Designing a minibinder against a DUF433 domain-containing protein

The target was a DUF433 domain-containing protein from the Bacteroidota/Chlorobiota group.

Target sequence: MPNVNFTGFNRIVADPEYCDGQPRIEGTRITVGAILSYLAGGMNVEQIVQAYPKLSSGDVYEAIAFAAAHFRDRYLPLKLTPAAA

Starting binder: SSEEIAELEEMIKALSAFIAIVEKAIAAEEDEDDDDDGGYIAMYRILAKTLKSERKILEKKLKEKKASS

Co-folded model of the target and the binder:
Amino acid sequence: MPNVNFTGFNRIVADPEYCDGQPRIEGTRITVGAILSYLAGGMNVEQIVQAYPKLSSGDVYEAIAFAAAHFRDRYLPLKLTPAAA
Amino acid sequence: SSEEIAELEEMIKALSAFIAIVEKAIAAEEDEDDDDDGGYIAMYRILAKTLKSERKILEKKLKEKKASS
Repeated sequence: MPNVNFTGFNRIVADPEYCDGQPRIEGTRITVGAILSYLAGGMNVEQIVQAYPKLSSGDVYEAIAFAAAHFRDRYLPLKLTPAAA
Repeated sequence: SSEEIAELEEMIKALSAFIAIVEKAIAAEEDEDDDDDGGYIAMYRILAKTLKSERKILEKKLKEKKASS
């Protein structure tokens, strides 16, 4: 099965053969969980985009919206390892 | 433009929804009497603070866009 898009989240894909199937920004190895971890480390959107030029500010906001829609009150995937750094 | 305003409103809505999820998780953990605050609750607190700061920035931008339209 190729990339799986999520309704309303054009920039977020999942592929079981890539990044362990974790949702990520299309065209990057940067997962939604990684973006959440950057924010949890205290980076704001501008800092994230400066550190990871493949991301736009829109990508970061889309990751936040995805988390709100798909991560309930159970478990937040806070992986702090950036894929490209 | 009205498209830019709609985009800002959707981003603020998404931030608010996720902040609520994070704060609910923090509140559930604060009711447990831990002698150690654990790394993840501290991370949730930082995440909530960061999201609130970002929301404030977007709310200011939205107010400015509405004032100039």

All structures and binding effects described here were predicted by computation, and none was measured.

For the I46A and L51E variant, predicted binding deteriorated sharply, so the starting binder remained the working design. Binder Ile46 had rested on target Ala40, and Leu51 on target Ile64, but the variant could not be placed reliably. Burying a carboxylate against isoleucine was a likely cost, although the two replacements were not separated.

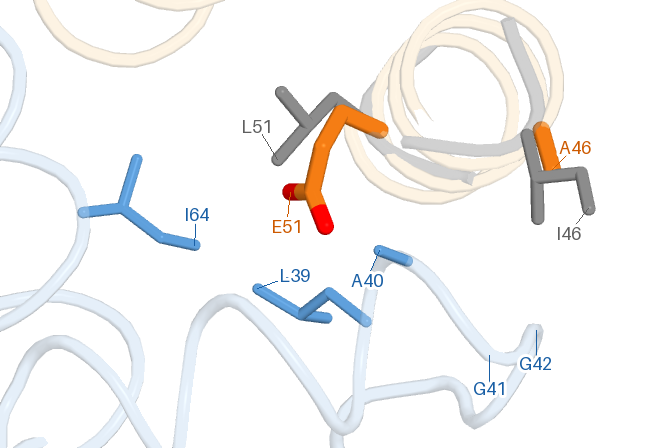
I46A and L51E near target Leu39, Ala40 and Ile64, with old side chains gray, new ones orange and target residues blue. Each close-up shows one of several predicted models, with close polar atoms joined by dashes; some don't hold up in repeat predictions, and the text doesn't count them.

For the I46T variant, the computed strength of binding grew, and it became the working design. Threonine packed against target Ala40 as isoleucine had, so the contacts did not explain the gain. Perhaps a smaller, partly polar side chain suited this spot at the end of a target helix.

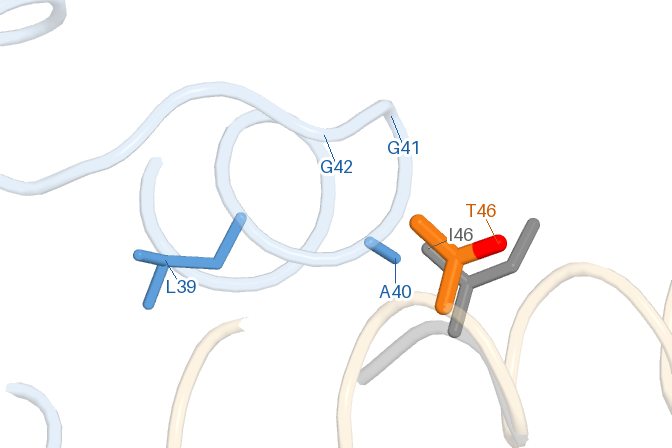
I46T beside target Leu39, Ala40 and Gly41.

In the E54G variant, the modelled interaction was greatly weakened, and the replacement was dropped. Binder Glu54 had touched target Val45 and Tyr61 and hydrogen-bonded to the tyrosine. With glycine, no dependable binding arrangement emerged, probably because it offered no side chain for those contacts and also loosened the helix.

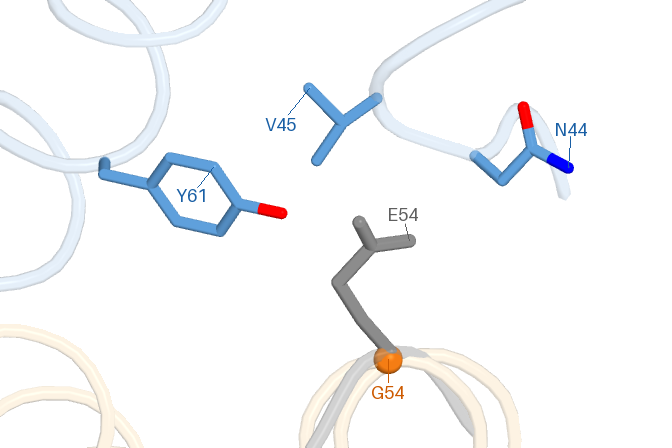
E54G beside target Val45 and Tyr61.

Set against the working design, the I21W variant was predicted to bind far more weakly and was discarded. Binder Ile21 had fitted against target Ala68 and Leu76. Tryptophan left the binder's placement uncertain, suggesting that its broad ring was too large for that space.

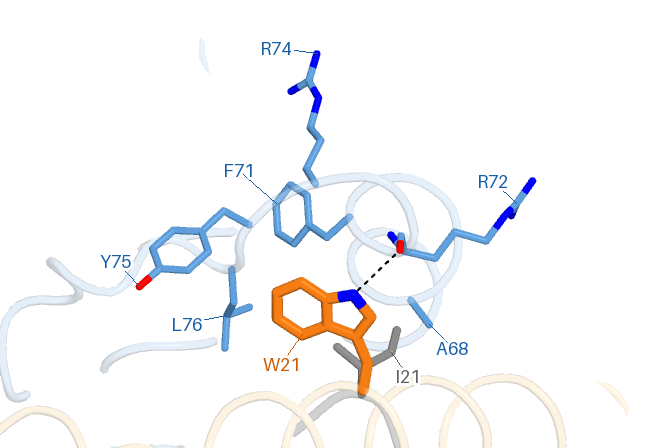
I21W among target Ala68, Phe71, Arg72 and Leu76.

With M43A and T46R swapped in, the design ended up a weaker binder in the prediction, and neither was kept. Binder Met43 had lain against target Ala40 and Leu78, whereas alanine met only target Leu80. Arg46 exchanged threonine's packing on target Ala40 for a hydrogen bond to its backbone. That bond apparently did not repay the lost packing, though either replacement could have been responsible.

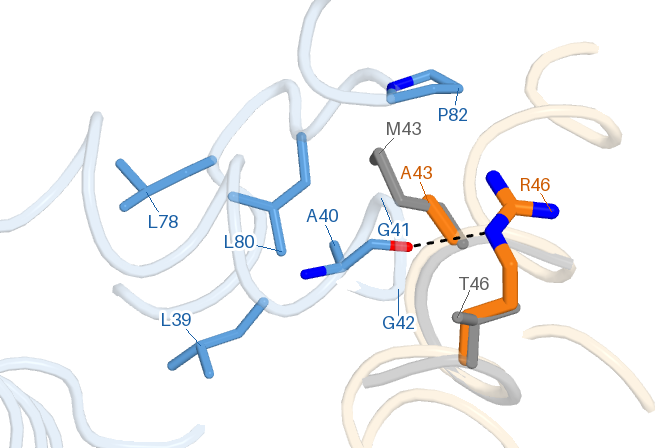
M43A and T46R near target Ala40, Leu78 and Leu80.

What E29V, E54F and L58M did to predicted binding was weaken it severely, so the working design stood. Binder Glu29 had made no lasting contact, while Glu54 and Leu58 had both leaned on target Tyr61. No trustworthy complex was obtained. Phenylalanine's inability to supply the Glu54 hydrogen bond was a plausible cause, but it was not isolated.

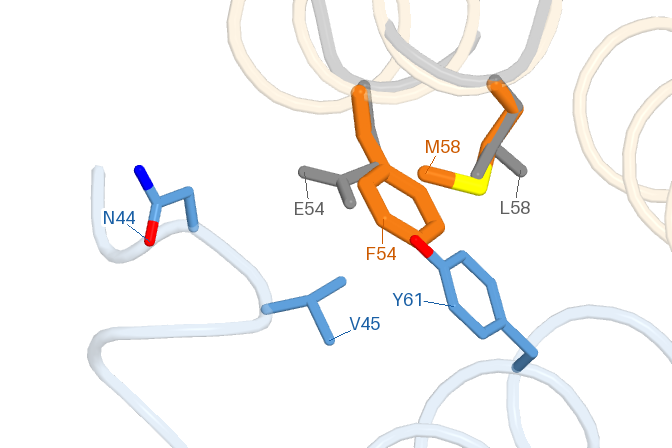
E54F and L58M near target Val45 and Tyr61.

For the A28R and Y44K variant, binding was predicted to improve, and both replacements entered the working design. Binder Ala28 had lacked a stable partner, but arginine formed a salt bridge with target Asp73 and packed against target Arg74 despite their like charges. Tyr44 had touched target Leu76 and Leu78, and lysine retained only Leu76. Binder Met43 also gained contact with target Lys79. Charge pairing with this target loop may have helped, but the credit belonged to the pair.

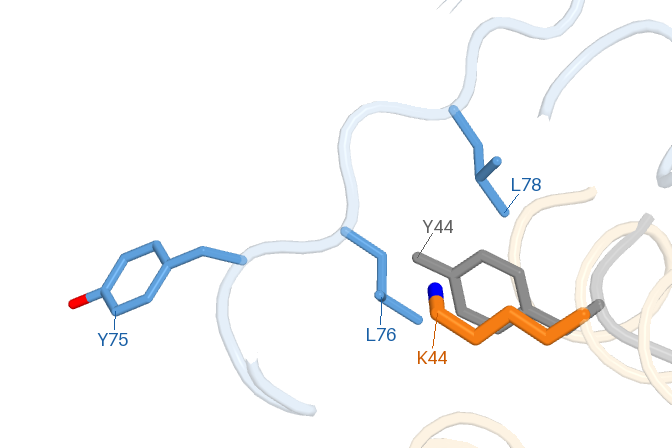
Y44K beside target Tyr75, Leu76 and Leu78.

For the M11W and L47Y variant, the expected strength of binding shrank greatly, and both were rejected. Binder Met11 had contacted target Tyr61, and Leu47 had nestled among target Leu39, Ala40 and Leu78. The variant found no well-defined position, perhaps because one or both aromatic rings crowded a closely fitted surface.

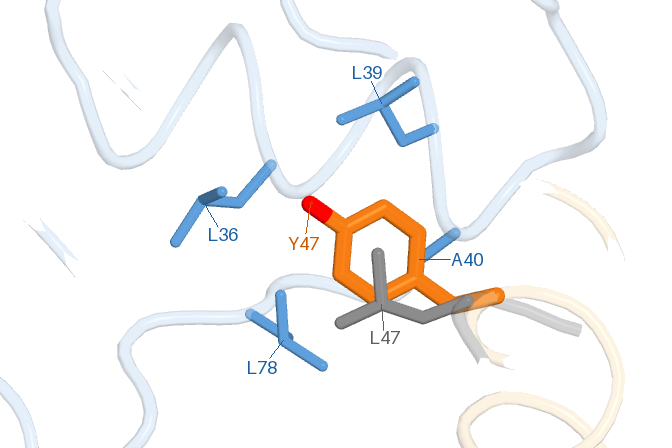
L47Y among target Leu36, Leu39, Ala40 and Leu78.

In the R28Q and L51F variant, the computed interaction was much weakened, leaving the working design unchanged. Its bound geometry was unreliable, so the causes could only be inferred. Neutral glutamine could not sustain the salt bridge to target Asp73, and phenylalanine may have been too bulky where binder Leu51 had met target Ile64.

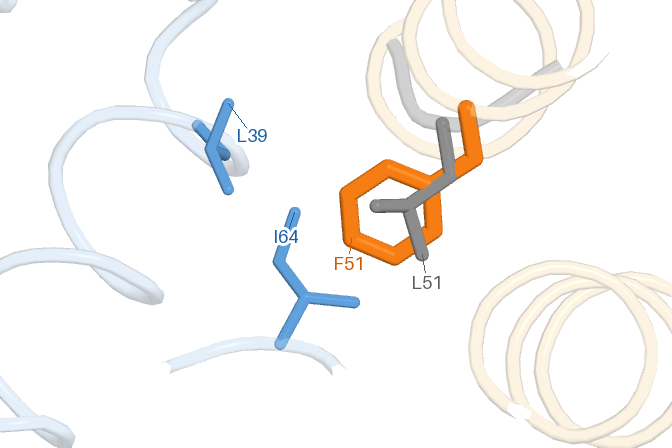
L51F beside target Leu39 and Ile64.

The A25S variant and the working design were predicted to bind about equally, so alanine stayed. Serine preserved alanine's packing on target Asp73 and added a hydrogen bond to its backbone, while binder Lys44 lost touch with target Leu76. A new hydrogen bond need not bring a net gain, since both partners give up bonds to water to form it.

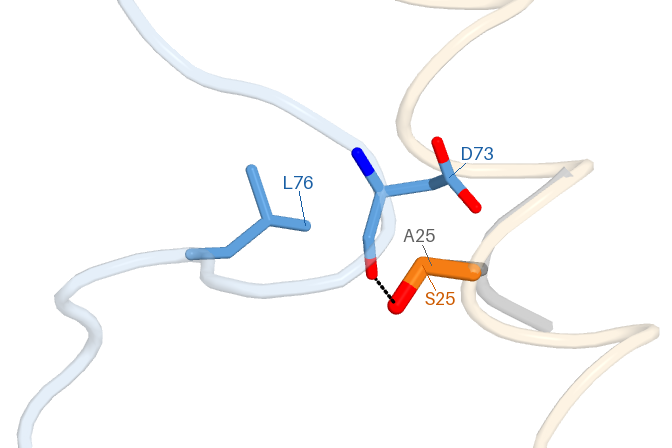
A25S beside target Asp73 and Leu76.

Swapping in R28A and Y40L gave a far weaker predicted binder, which was set aside. Alanine lost the contacts that binder Arg28 had made with target Asp73 and Arg74. Leu40 still touched target Leu80, as Tyr40 had. The missing salt bridge was the more visible explanation, but removing the tyrosine ring could also have mattered.

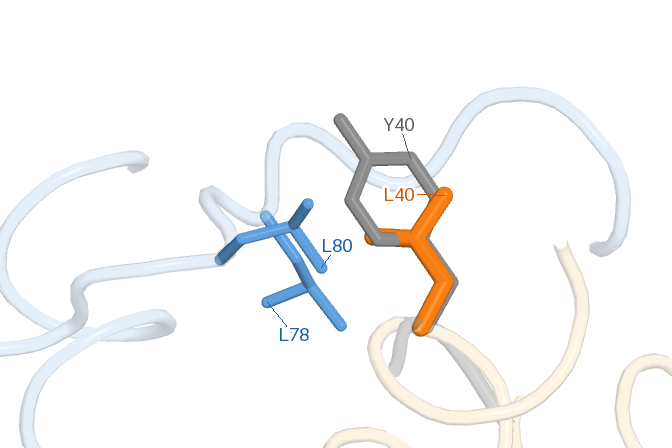
Y40L beside target Leu78 and Leu80.

The effect of T50V and E54H was to weaken modelled binding drastically, and neither was retained. Binder Thr50 had packed on target Leu39 and hydrogen-bonded to its backbone, while Glu54 had bonded to target Tyr61 and the Val45 backbone. The variant could not be positioned with confidence. Valine lacked threonine's hydroxyl and histidine differed from glutamate in shape and charge, so these polar anchors were probably disrupted.

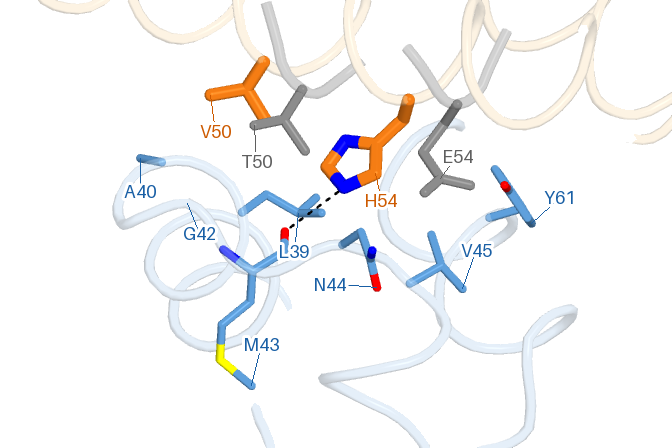
T50V and E54H near target Leu39, Val45 and Tyr61.

For the R28I, G38Y and K44S variant, predicted binding deteriorated, and the working design was kept. Ile28 lost arginine's hold on target Asp73 and Arg74, Tyr38 found no steady partner, like the glycine before it, and Ser44 only grazed target Leu76 and Leu78. Binder Val22 gained target Leu76, but binder Ala25, Met43 and Leu47 lost target Asp73, Lys79 and Leu78, respectively. Together these changes suggested a looser grip along the loop.

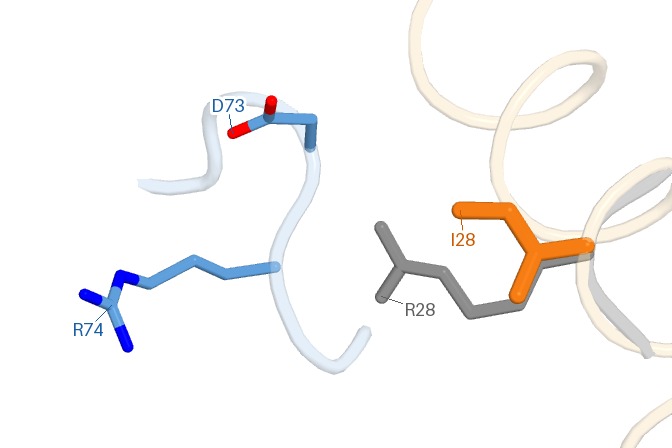
R28I beside target Asp73 and Arg74.

For the A25K variant, computed binding strength fell steeply, and lysine was not adopted. Binder Ala25 had sat against target Asp73, so a positive charge might have seemed complementary, yet no convincing complex resulted. The position probably had room for alanine or serine but not for a long side chain.

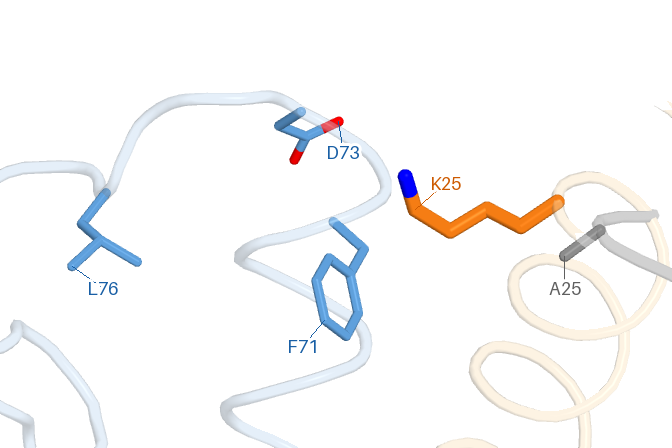
A25K near target Phe71, Asp73 and Leu76.

In the M11I, F18L and A25S variant, the predicted interaction was strengthened, and all three joined the working design. Ile11 kept methionine's contact with target Tyr61. Leu18 held target Ile64, Ala67 and Ala68 but gave up phenylalanine's reach to Leu36 and Leu76. Ser25 again bonded to the target Asp73 backbone, and binder Lys44 again lost target Leu76. Since A25S alone had been neutral, the gain presumably involved M11I, F18L or their combination with it, though the contacts did not reveal how.

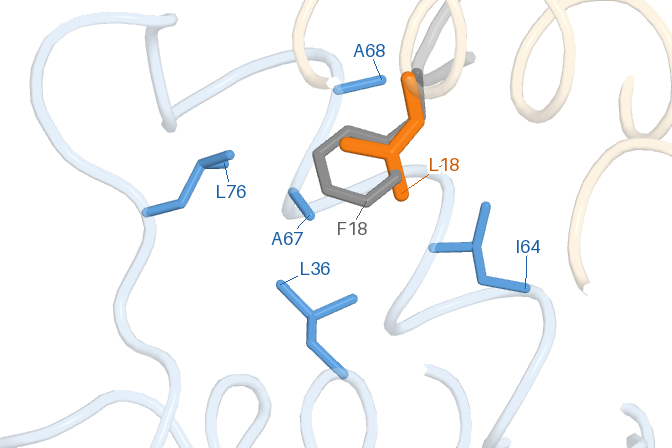
F18L among target Leu36, Ile64, Ala67, Ala68 and Leu76.

Compared with the working design, the K13R variant was expected to bind about the same, and lysine remained. Neither side chain at this position in the binder's first helix engaged the target consistently, and the charge was conserved.

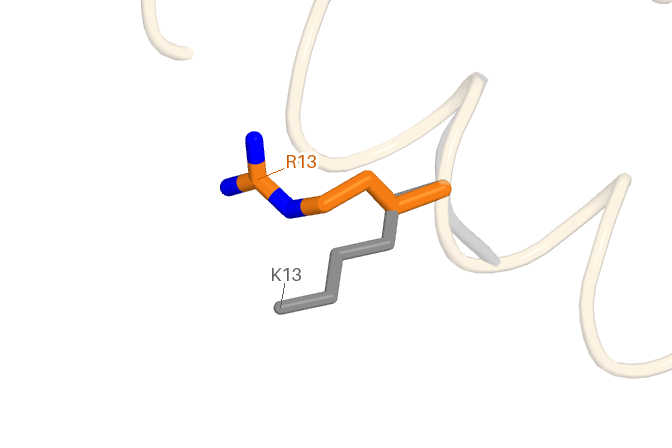
K13R, with no target residue near enough to be drawn.

The best design overall carried M11I, F18L, A25S, A28R, Y44K and I46T. It was predicted to bind far better than the starting binder, with a confidently modelled interface.

Final binder: SSEEIAELEEIIKALSALIAIVEKSIAREEDEDDDDDGGYIAMKRTLAKTLKSERKILEKKLKEKKASS

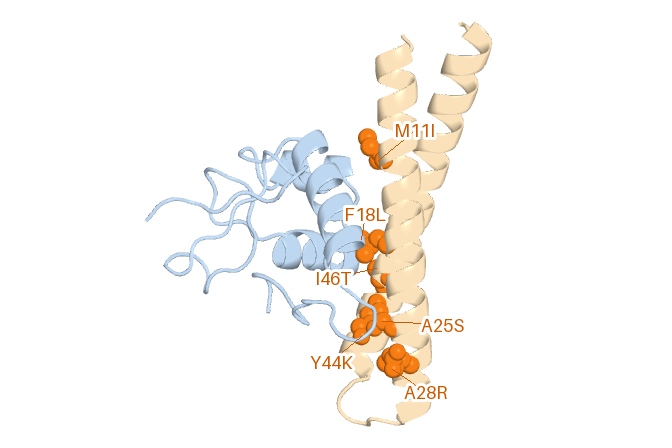
The final complex, with the target pale blue, the binder pale orange and side chains that differ from the start as orange spheres.

The predictions favored two binder helices presenting a core of modestly sized nonpolar side chains. Binder Ile11, Ala14, Leu15, Leu18, Ile21, Leu51 and Leu58 covered the target helix from Tyr61 to Ala68, while binder Met43 and Leu47, with the partly polar Thr46, gathered around target Ala40. Binder Tyr40, Met43 and Lys44 met the target loop from Leu78 to Leu80.

Around that core, the favored designs had a hydroxyl at binder position 50 for the target Leu39 backbone, glutamate at 54 for target Tyr61, and a small residue at 25 with arginine at 28 for target Asp73. The clearest things to avoid were glycine at binder position 54, tryptophan at 21 and lysine at 25. Variants that added aromatic bulk or charge to the core, or removed Arg28, also fared poorly in the predictions, although those replacements were only tested alongside others.